# An antibody Fv against a Pseudoxanthomonas histidine kinase

The target was a histidine kinase from Pseudoxanthomonas.

Target sequence, possibly a single domain: MSRPQDEELLLHELRNRINMIGFALHAYRRDQDPAHLDELHDAYEAAVDLLGRLDSHRRPAPKGGSAETPRPTGQA

Starting Fv: VH: QVQLVQSGAEVKKPGASVKVSCKASGYLSEESKIHWVRQAPGQRLEWMGWILFYFGYPRYSQKFQDRVTITRDTSTTTAYMELSSLRSEDTAVYYCALSQSPSGGRGMPIWGQGTMVTVSS VL: DIVMTQSPDSLAVSLGERATINCKSSQSLFVPNRGINYLAWYQQKPGQPPNLLIYWASDRASGVPDRFSGSGSGTDFTLTISSLQAEDVAVYYCHQSVGRTLTFGGGTKVEIK

Computed backbone of the complex, before any changes:
């Protein structure tokens, strides 16, 4: 389903967006430029997207067009 | 002072893609943005987007967002602009430019030499 | 997008005389939190990249001669060349960086009369 290498790349990118948020917040506190808030908002939206993509990588993809996959019988 | 050196001229057919490189000589800070600006013959300058180089985060002009991809490689201090689905109207000189002030609105003091991209059948 | 309109489209001025270029934006370029207009002026000579002249409406970039000055606020801005020199023959562009999409004016070609 997902490869560990792909997940590590997404985690790296997520950490980078979090760092970008912190950087933009500190910049805004320094000079009050609303452009820093735009960059902060952009980084936040990117981080939310990356969290959603990480969730998809950690879960099996649902089978197309079928009912939800039944629980395995006699294995649980 | 940082210098920007761009890749050489390109001739492309309609429907192809082009990828232009922009290598920076020197240190780029966390505030550094590499902009891409094009100019068709006899036309005004047209901003295509930027990349916040340190973070690898691009912003695109609404006009180009469906066809442009801006990336960077930190190990070579190089930014890239890729324009897909080329048309004859995309014939232009493509510039990269650098802004790196923590204060906004200071413009782009450093420009690459430009890359001519010609799209013809 | 913020539309930037320059006037005139072209201008012929005698050496040593004053050249005046106007730029109007469709939205205010004034940033109240900073007290600054995010308006820049660029000079472009044939076959060359643009060269930054003025930022924040009125501040000269490094190495720009004193004969170049910028003024204005909000939506109306002016670039003035107080005594035109032969090397000032170029196209001049205004540029805004308030919006999420950065935009340039249409340019003003300055020639020697």
């Amino acid at each position: 389903m997902s490869r560990p290498q792909d997940e590590e790349l997404l985690l790296h990118e997520l950490r980078n967006r979090i760092n970008m948020i912190g950087f933009a917040l500190h910049a805004y506190r320094r000079d009050q430029d609303p452009a820093h808030l735009d960059e902060l908002h952009d980084a936040y939206e990117a981080a939310v997207d990356l969290l959603g993509r990480l969730d998809s990588h950690r879960r099996p993809a649902p089978k197309g067009g079928s009912a939800e996959t039944p629980r395995p019988t006699g294995q649980a | 002072q940082v210098q920007l050196v761009q890749s050489g001229a390109e001739v492309k057919k309609p429907g192809a893609s082009v990828k232009v490189s922009c290598k920076a000589s020197g240190y780029l800070s966390e505030e550094s943005k590499i902009h891409w600006v094009r100019q068709a013959p006899g036309q005004r300058l047209e901003w295509m987007g930027w990349i916040l180089f340190y973070f690898g985060y691009p912003r695109y002009s609404q006009k180009f967002q469906d066809r442009v991809t801006i990336t960077r490689d930190t190990s070579t201090t190089t930014a890239y602009m890729e324009l897909s689905s080329l048309r004859s109207e995309d014939t232009a000189v493509y510039y990269c430019a650098l802004s790196q002030s923590p204060s906004g609105g200071r413009g782009m003091p450093i420009w690459g030499q430009g890359t001519m991209v010609t799209v013809s059948s | 997008d913020i539309v930037m309109t320059q006037s005139p489209d072209s201008l012929a001025v005698s050496l040593g005389e004053r050249a005046t270029i106007n730029c109007k934006s469709s939205q205010s370029l004034f940033v109240p939190n900073r007290g600054i207009n995010y308006l820049a002026w660029y000079q472009q000579k044939p076959g060359q990249p643009p060269n930054l002249l003025i930022y924040w409406a009125s501040d000269r970039a490094s190495g720009v001669p004193d004969r170049f000055s910028g003024s204005g606020s909000g939506t109306d801005f002016t670039l003035t060349i107080s005594s035109l020199q032969a090397e000032d023959v170029a196209v001049y562009y205004c540029h805004q960086s308030v919006g999420r999409t950065l935009t340039f004016g249409g340019g003003t070609k300055v020639e020697i009369k």

All structures and effects described here were computed, and none was measured by experiment.

## The heavy-chain loops

The first step swapped heavy Arg106 to His in CDR-H3 (numbering is sequential along each chain). Predicted affinity was essentially unchanged. Neither side chain made a lasting contact with the target, and the starting design remained the parent, the best design so far.

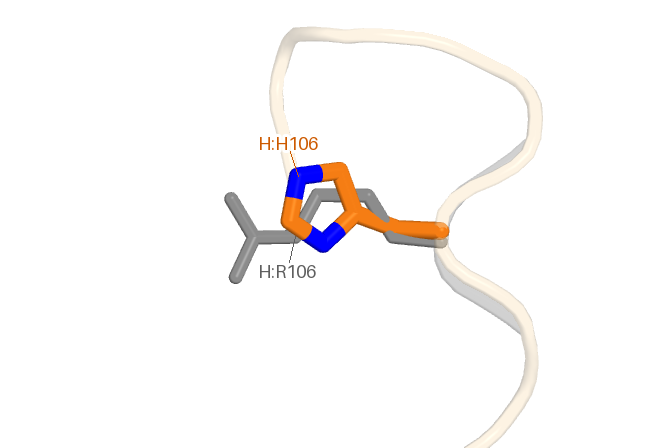
Heavy Arg106 to His, old side chain gray and new orange, with no target residue (blue in close-ups) near enough to draw. Throughout, dashed lines are the polar contacts of just the one model drawn; the description keeps to bonds found in a majority of the models.

The next step combined heavy Leu52 to Thr, Tyr54 to Ile and Gly56 to Asn in CDR-H2 with light Tyr38 to Met in CDR-L1. The predicted loss was large. In the parent, heavy Leu52 rested against target Met20 and light Tyr38 hydrogen-bonded to target Asp33, while the other two made little or no contact. Disturbing either interaction could have mattered, but the variant could not be placed reliably, and no swap could be singled out.

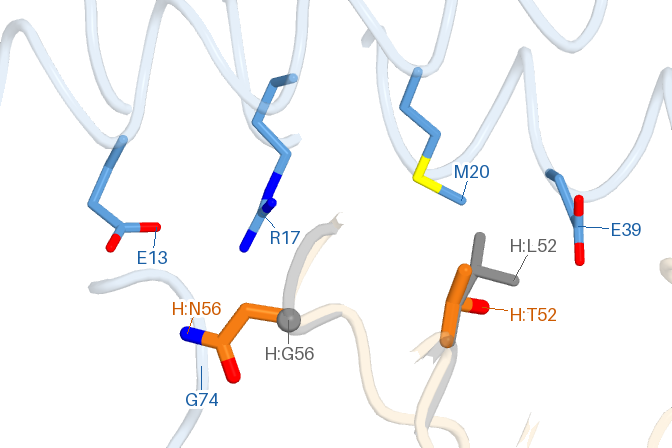
Heavy Leu52 to Thr and Gly56 to Asn, with target Arg17, Met20 and Glu39 among the residues drawn.

## The light chain and the target's aspartates

Swapping light Arg100 to Tyr in CDR-L3 decreased predicted affinity. The arginine had formed a salt bridge with target Asp42. Tyrosine still lay against that helical residue and hydrogen-bonded to it, which suggested that a neutral donor was a poor substitute for a positive charge.

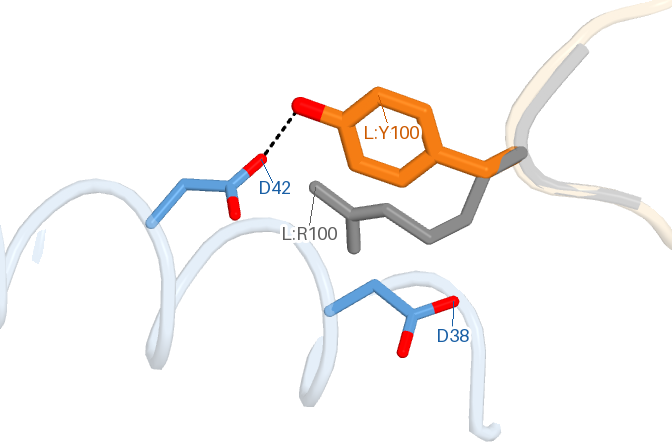
Light Arg100 to Tyr beside target Asp38 and Asp42.

Light Tyr38 to His, in CDR-L1, had a negative predicted effect. Tyrosine had both leaned on and hydrogen-bonded to Asp33 in a target loop, whereas histidine only grazed it. The shorter side chain probably could not reach as far as the phenolic hydroxyl.

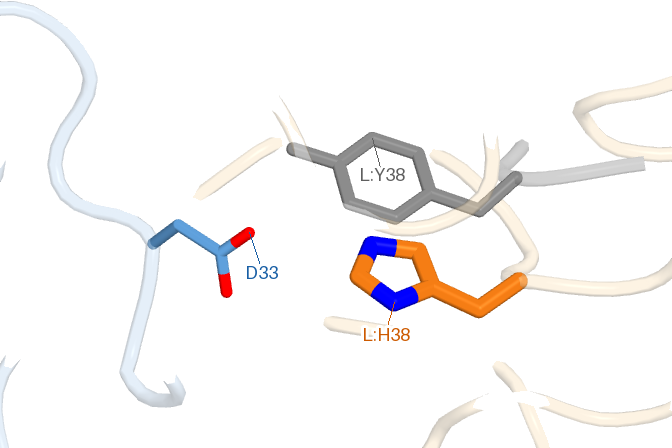
Light Tyr38 to His beside target Asp33.

## CDR-H2 and the loops around it

Heavy Tyr54 to Gly, Phe55 to Tyr and Gly104 to Leu were tried with light Tyr38 to Trp. Predicted affinity fell steeply. Heavy Phe55, in CDR-H2, had covered target Asn19, Met20 and Phe23, and an added hydroxyl may have suited that largely nonpolar patch poorly. Tryptophan, meanwhile, lacked the hydroxyl that light Tyr38 offered target Asp33. With no dependable model of the complex, both explanations remained conjecture.

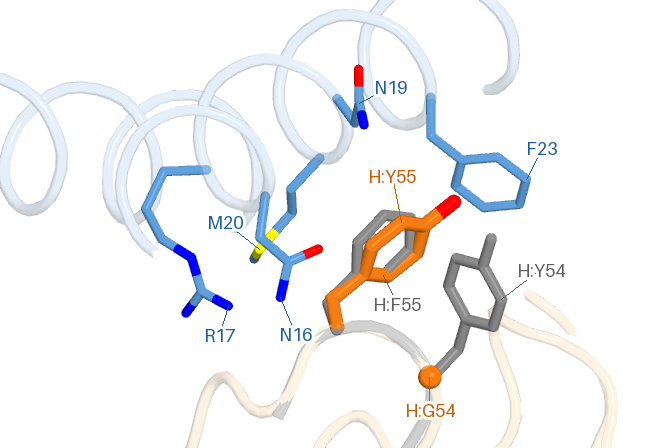
Heavy Phe55 to Tyr and Tyr54 to Gly, laid onto the parent's pose, with target Asn16, Arg17, Asn19, Met20 and Phe23.

Heavy Glu31 to Met, Phe55 to Gly and Pro102 to Asp, one swap in each heavy CDR, were together expected to hurt badly. Both heavy Glu31 and Phe55 had touched target Phe23. Glycine removed the aromatic ring altogether, a plausible cause, although the swaps were not separated and the variant's position was uncertain.

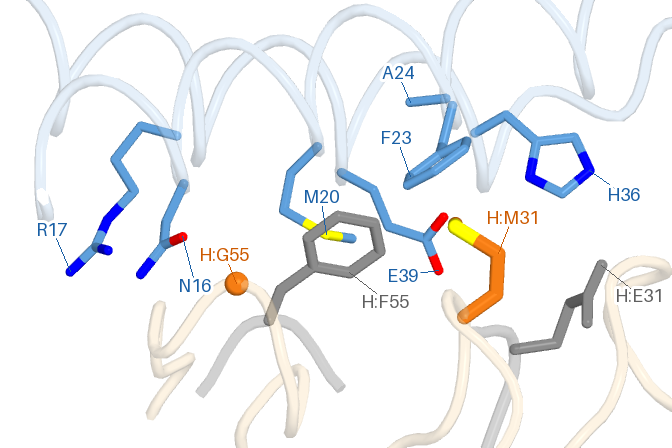
Heavy Phe55 to Gly and Glu31 to Met, with target residues including Arg17, Met20 and Phe23.

Heavy Pro102 to Glu, in CDR-H3, had a neutral predicted effect. Proline had only brushed target Arg30, Asp31 and His36. Glutamate settled against target Arg30 and gained a hydrogen bond involving the backbone, but no salt bridge. The cost of stripping water from these polar groups may have offset the new contact, and the swap was not kept.

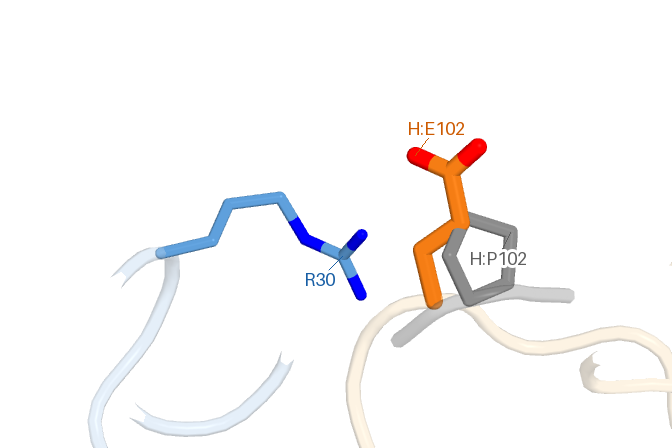
Heavy Pro102 to Glu beside target Arg30.

Another step joined heavy Arg59 to Asn in CDR-H2 and heavy Ser103 to Lys in CDR-H3 with light Tyr38 to Ala. The predicted effect was strongly negative. The swaps removed the charge that heavy Arg59 paired with target Asp42 and the phenol that met target Asp33; heavy Ser103 had merely skimmed target Asp31. No trustworthy pose emerged, but losing partners for both Asp33 and Asp42 on the target was a likely burden.

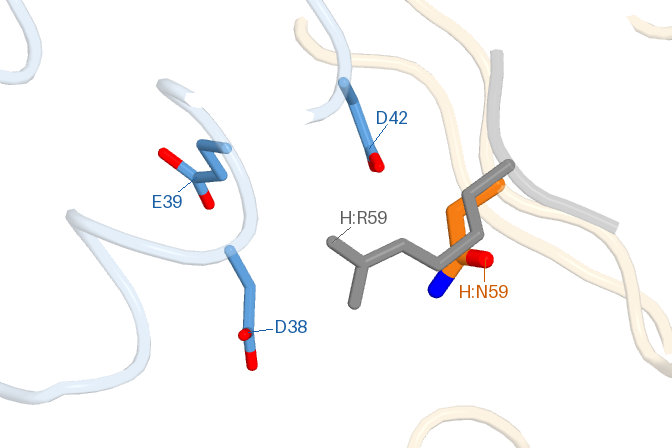
Heavy Arg59 to Asn, laid onto the parent's pose, with target Asp38, Glu39 and Asp42.

Heavy Leu52 to Ile left predicted affinity about where it was. Moving the side chain's branch point shifted this CDR-H2 residue's contact from target Met20 to Glu39, apparently an even trade. Leucine stayed.

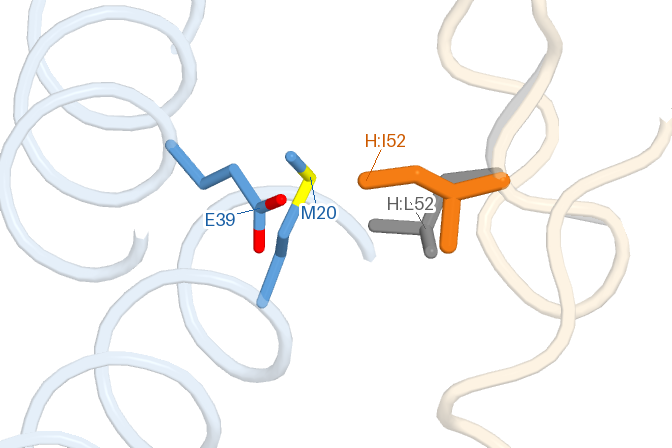
Heavy Leu52 to Ile with target Met20 and Glu39.

Heavy Glu30 to Asp in CDR-H1, heavy Gly104 to Val in CDR-H3 and light Tyr38 to Ser gave a large predicted loss. Heavy Glu30 had lain against target Phe23, and the other two positions adjoined target Asp33. Aspartate and serine may have been too short, or valine too bulky, but the complex was too uncertain to tell. The starting design was still the parent.

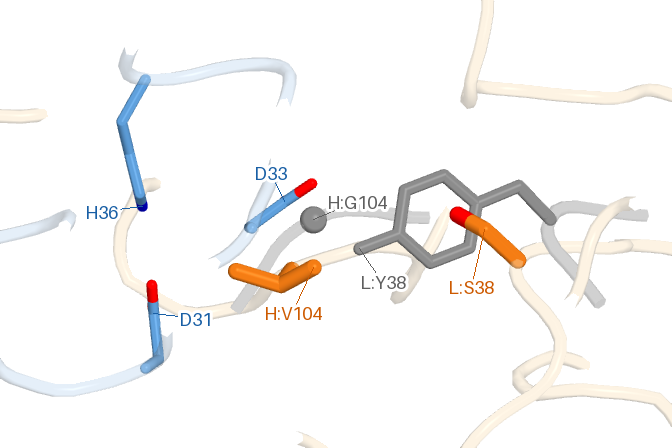
Heavy Gly104 to Val and light Tyr38 to Ser, with target Asp31, Asp33 and His36.

## The helical surface around target Met20

Heavy Tyr57 to Leu, in CDR-H2, increased predicted affinity. Leucine preserved the contacts with target Arg17, Met20 and Asp42 and also reached target Ala43. A compact, branched side chain seemed to fit between the target's helices better than a flat ring. This variant became the parent.

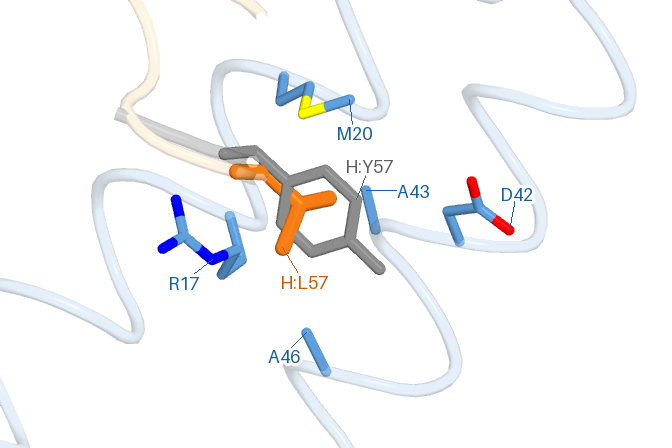
Heavy Tyr57 to Leu among target Arg17, Met20, Asp42, Ala43 and Ala46.

Heavy Leu52 to Met was then combined with light Pro32 to Ser in CDR-L1 and light Val98 to Tyr in CDR-L3. There was no clear predicted gain or loss. The flexible methionine spanned target Met20 and Glu39, while neither light position engaged the target before or after. Broader contact did not by itself guarantee a benefit, and the parent was retained.

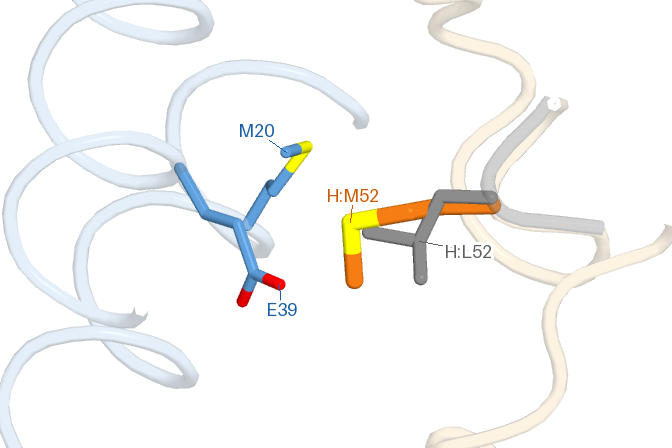
Heavy Leu52 to Met with target Met20 and Glu39.

Heavy Phe55 to Val was expected to hurt. The backbone hydrogen bonds to target Asn16 and Arg17 survived, as did contact with Met20, but valine no longer reached target Asn19 or Phe23. Heavy Glu30 and Glu31 also lost their hold on target Phe23, and a new backbone hydrogen bond between heavy Gly104 and target Asp33 did not compensate. The ring therefore appeared to support its neighbours' packing as well as its own, and it was kept.

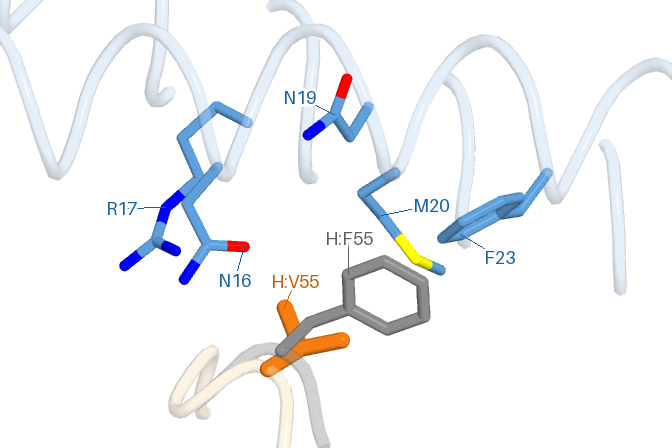
Heavy Phe55 to Val with target Asn16, Arg17, Asn19, Met20 and Phe23.

Heavy Leu52 to Met and light Pro32 to Ser were next tried with light Ile36 to Lys in CDR-L1. The predicted effect was positive, and all three were carried forward. Methionine again touched target Met20 and Glu39, neither light position made a stable contact, and light Arg34 lost its salt bridge to target Asp33. The contacts thus did not explain the gain. Lysine may have complemented the acidic target surface from a distance, but the earlier combination also differed at light position 98, so its role was not isolated.

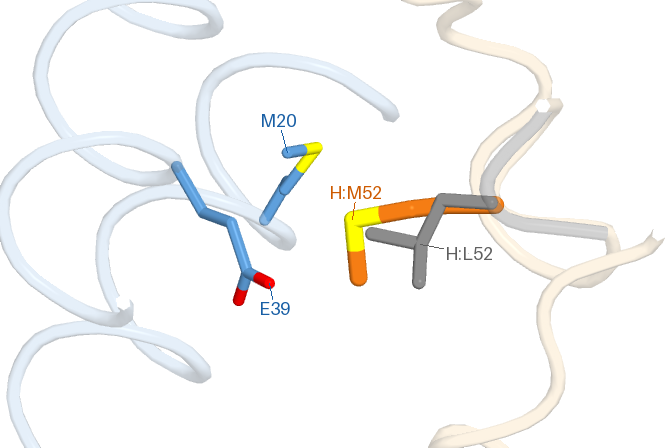
Heavy Leu52 to Met beside target Met20 and Glu39.

## CDR-H3 and the loop around target Asp33

Heavy Tyr54 to Thr in CDR-H2, heavy Gln100 to Gly and Arg106 to His in CDR-H3, and light Val98 to Tyr were made together. The result was a predicted gain, and all four were kept. None of these positions had steadily engaged the target, and only heavy His106 now did, through a hydrogen bond to target Asp33.

Elsewhere, heavy Glu31 gained a salt bridge to target Arg30, and heavy Met52 reached target Phe23. Light Arg34 traded packing against target Asp31 for a hydrogen bond to its backbone, while light Asn33 stopped packing against target Gln32. Because heavy His106 alone had been neutral in the starting design, the benefit may have come from a collective adjustment of the loops.

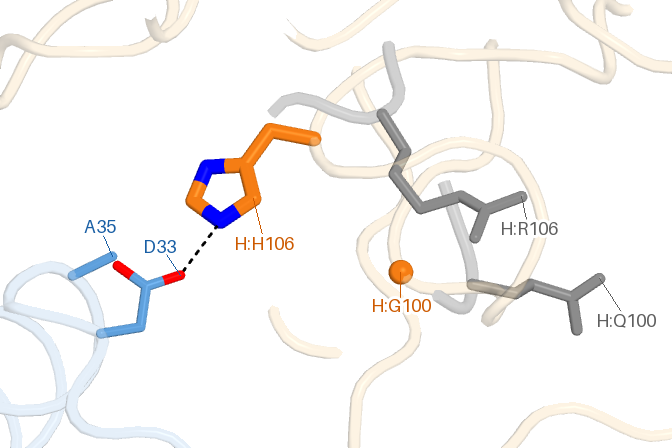
Heavy Arg106 to His and Gln100 to Gly, with target Asp33 and Ala35.

## The assembled interface

That variant was the best overall, with a confidently modelled interface and a large predicted gain over the start. It carried heavy Met52, Thr54, Leu57, Gly100 and His106, and light Ser32, Lys36 and Tyr98.

Final Fv: VH: QVQLVQSGAEVKKPGASVKVSCKASGYLSEESKIHWVRQAPGQRLEWMGWIMFTFGLPRYSQKFQDRVTITRDTSTTTAYMELSSLRSEDTAVYYCALSGSPSGGHGMPIWGQGTMVTVSS VL: DIVMTQSPDSLAVSLGERATINCKSSQSLFVSNRGKNYLAWYQQKPGQPPNLLIYWASDRASGVPDRFSGSGSGTDFTLTISSLQAEDVAVYYCHQSYGRTLTFGGGTKVEIK

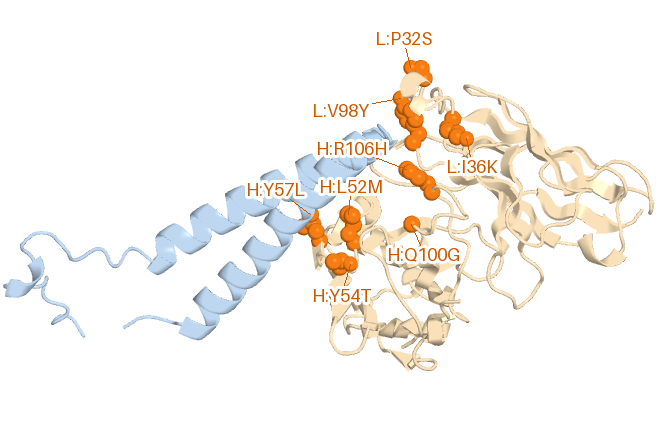
The final complex, with the target pale blue, the Fv pale orange and side chains that differ from the start as orange spheres.

The predictions favored a nonpolar CDR-H2 over target Met20 and Phe23, with phenylalanine at heavy 55 and leucine at heavy 57. Heavy 52 tolerated leucine, isoleucine or methionine, and heavy Glu30 and Glu31 added packing against target Phe23. On the acidic helix, they favored positive partners: heavy Lys33 for target Glu39, although it was never varied, and heavy Arg59 and light Arg100 for target Asp42. The target's loop was met by hydrogen bonds, notably from light Tyr38 and heavy His106 to its Asp33.

The changes to avoid, by these predictions, were shrinking heavy Phe55, removing positive charge opposite target Asp42, and replacing light Tyr38, since every variant without that tyrosine fared worse.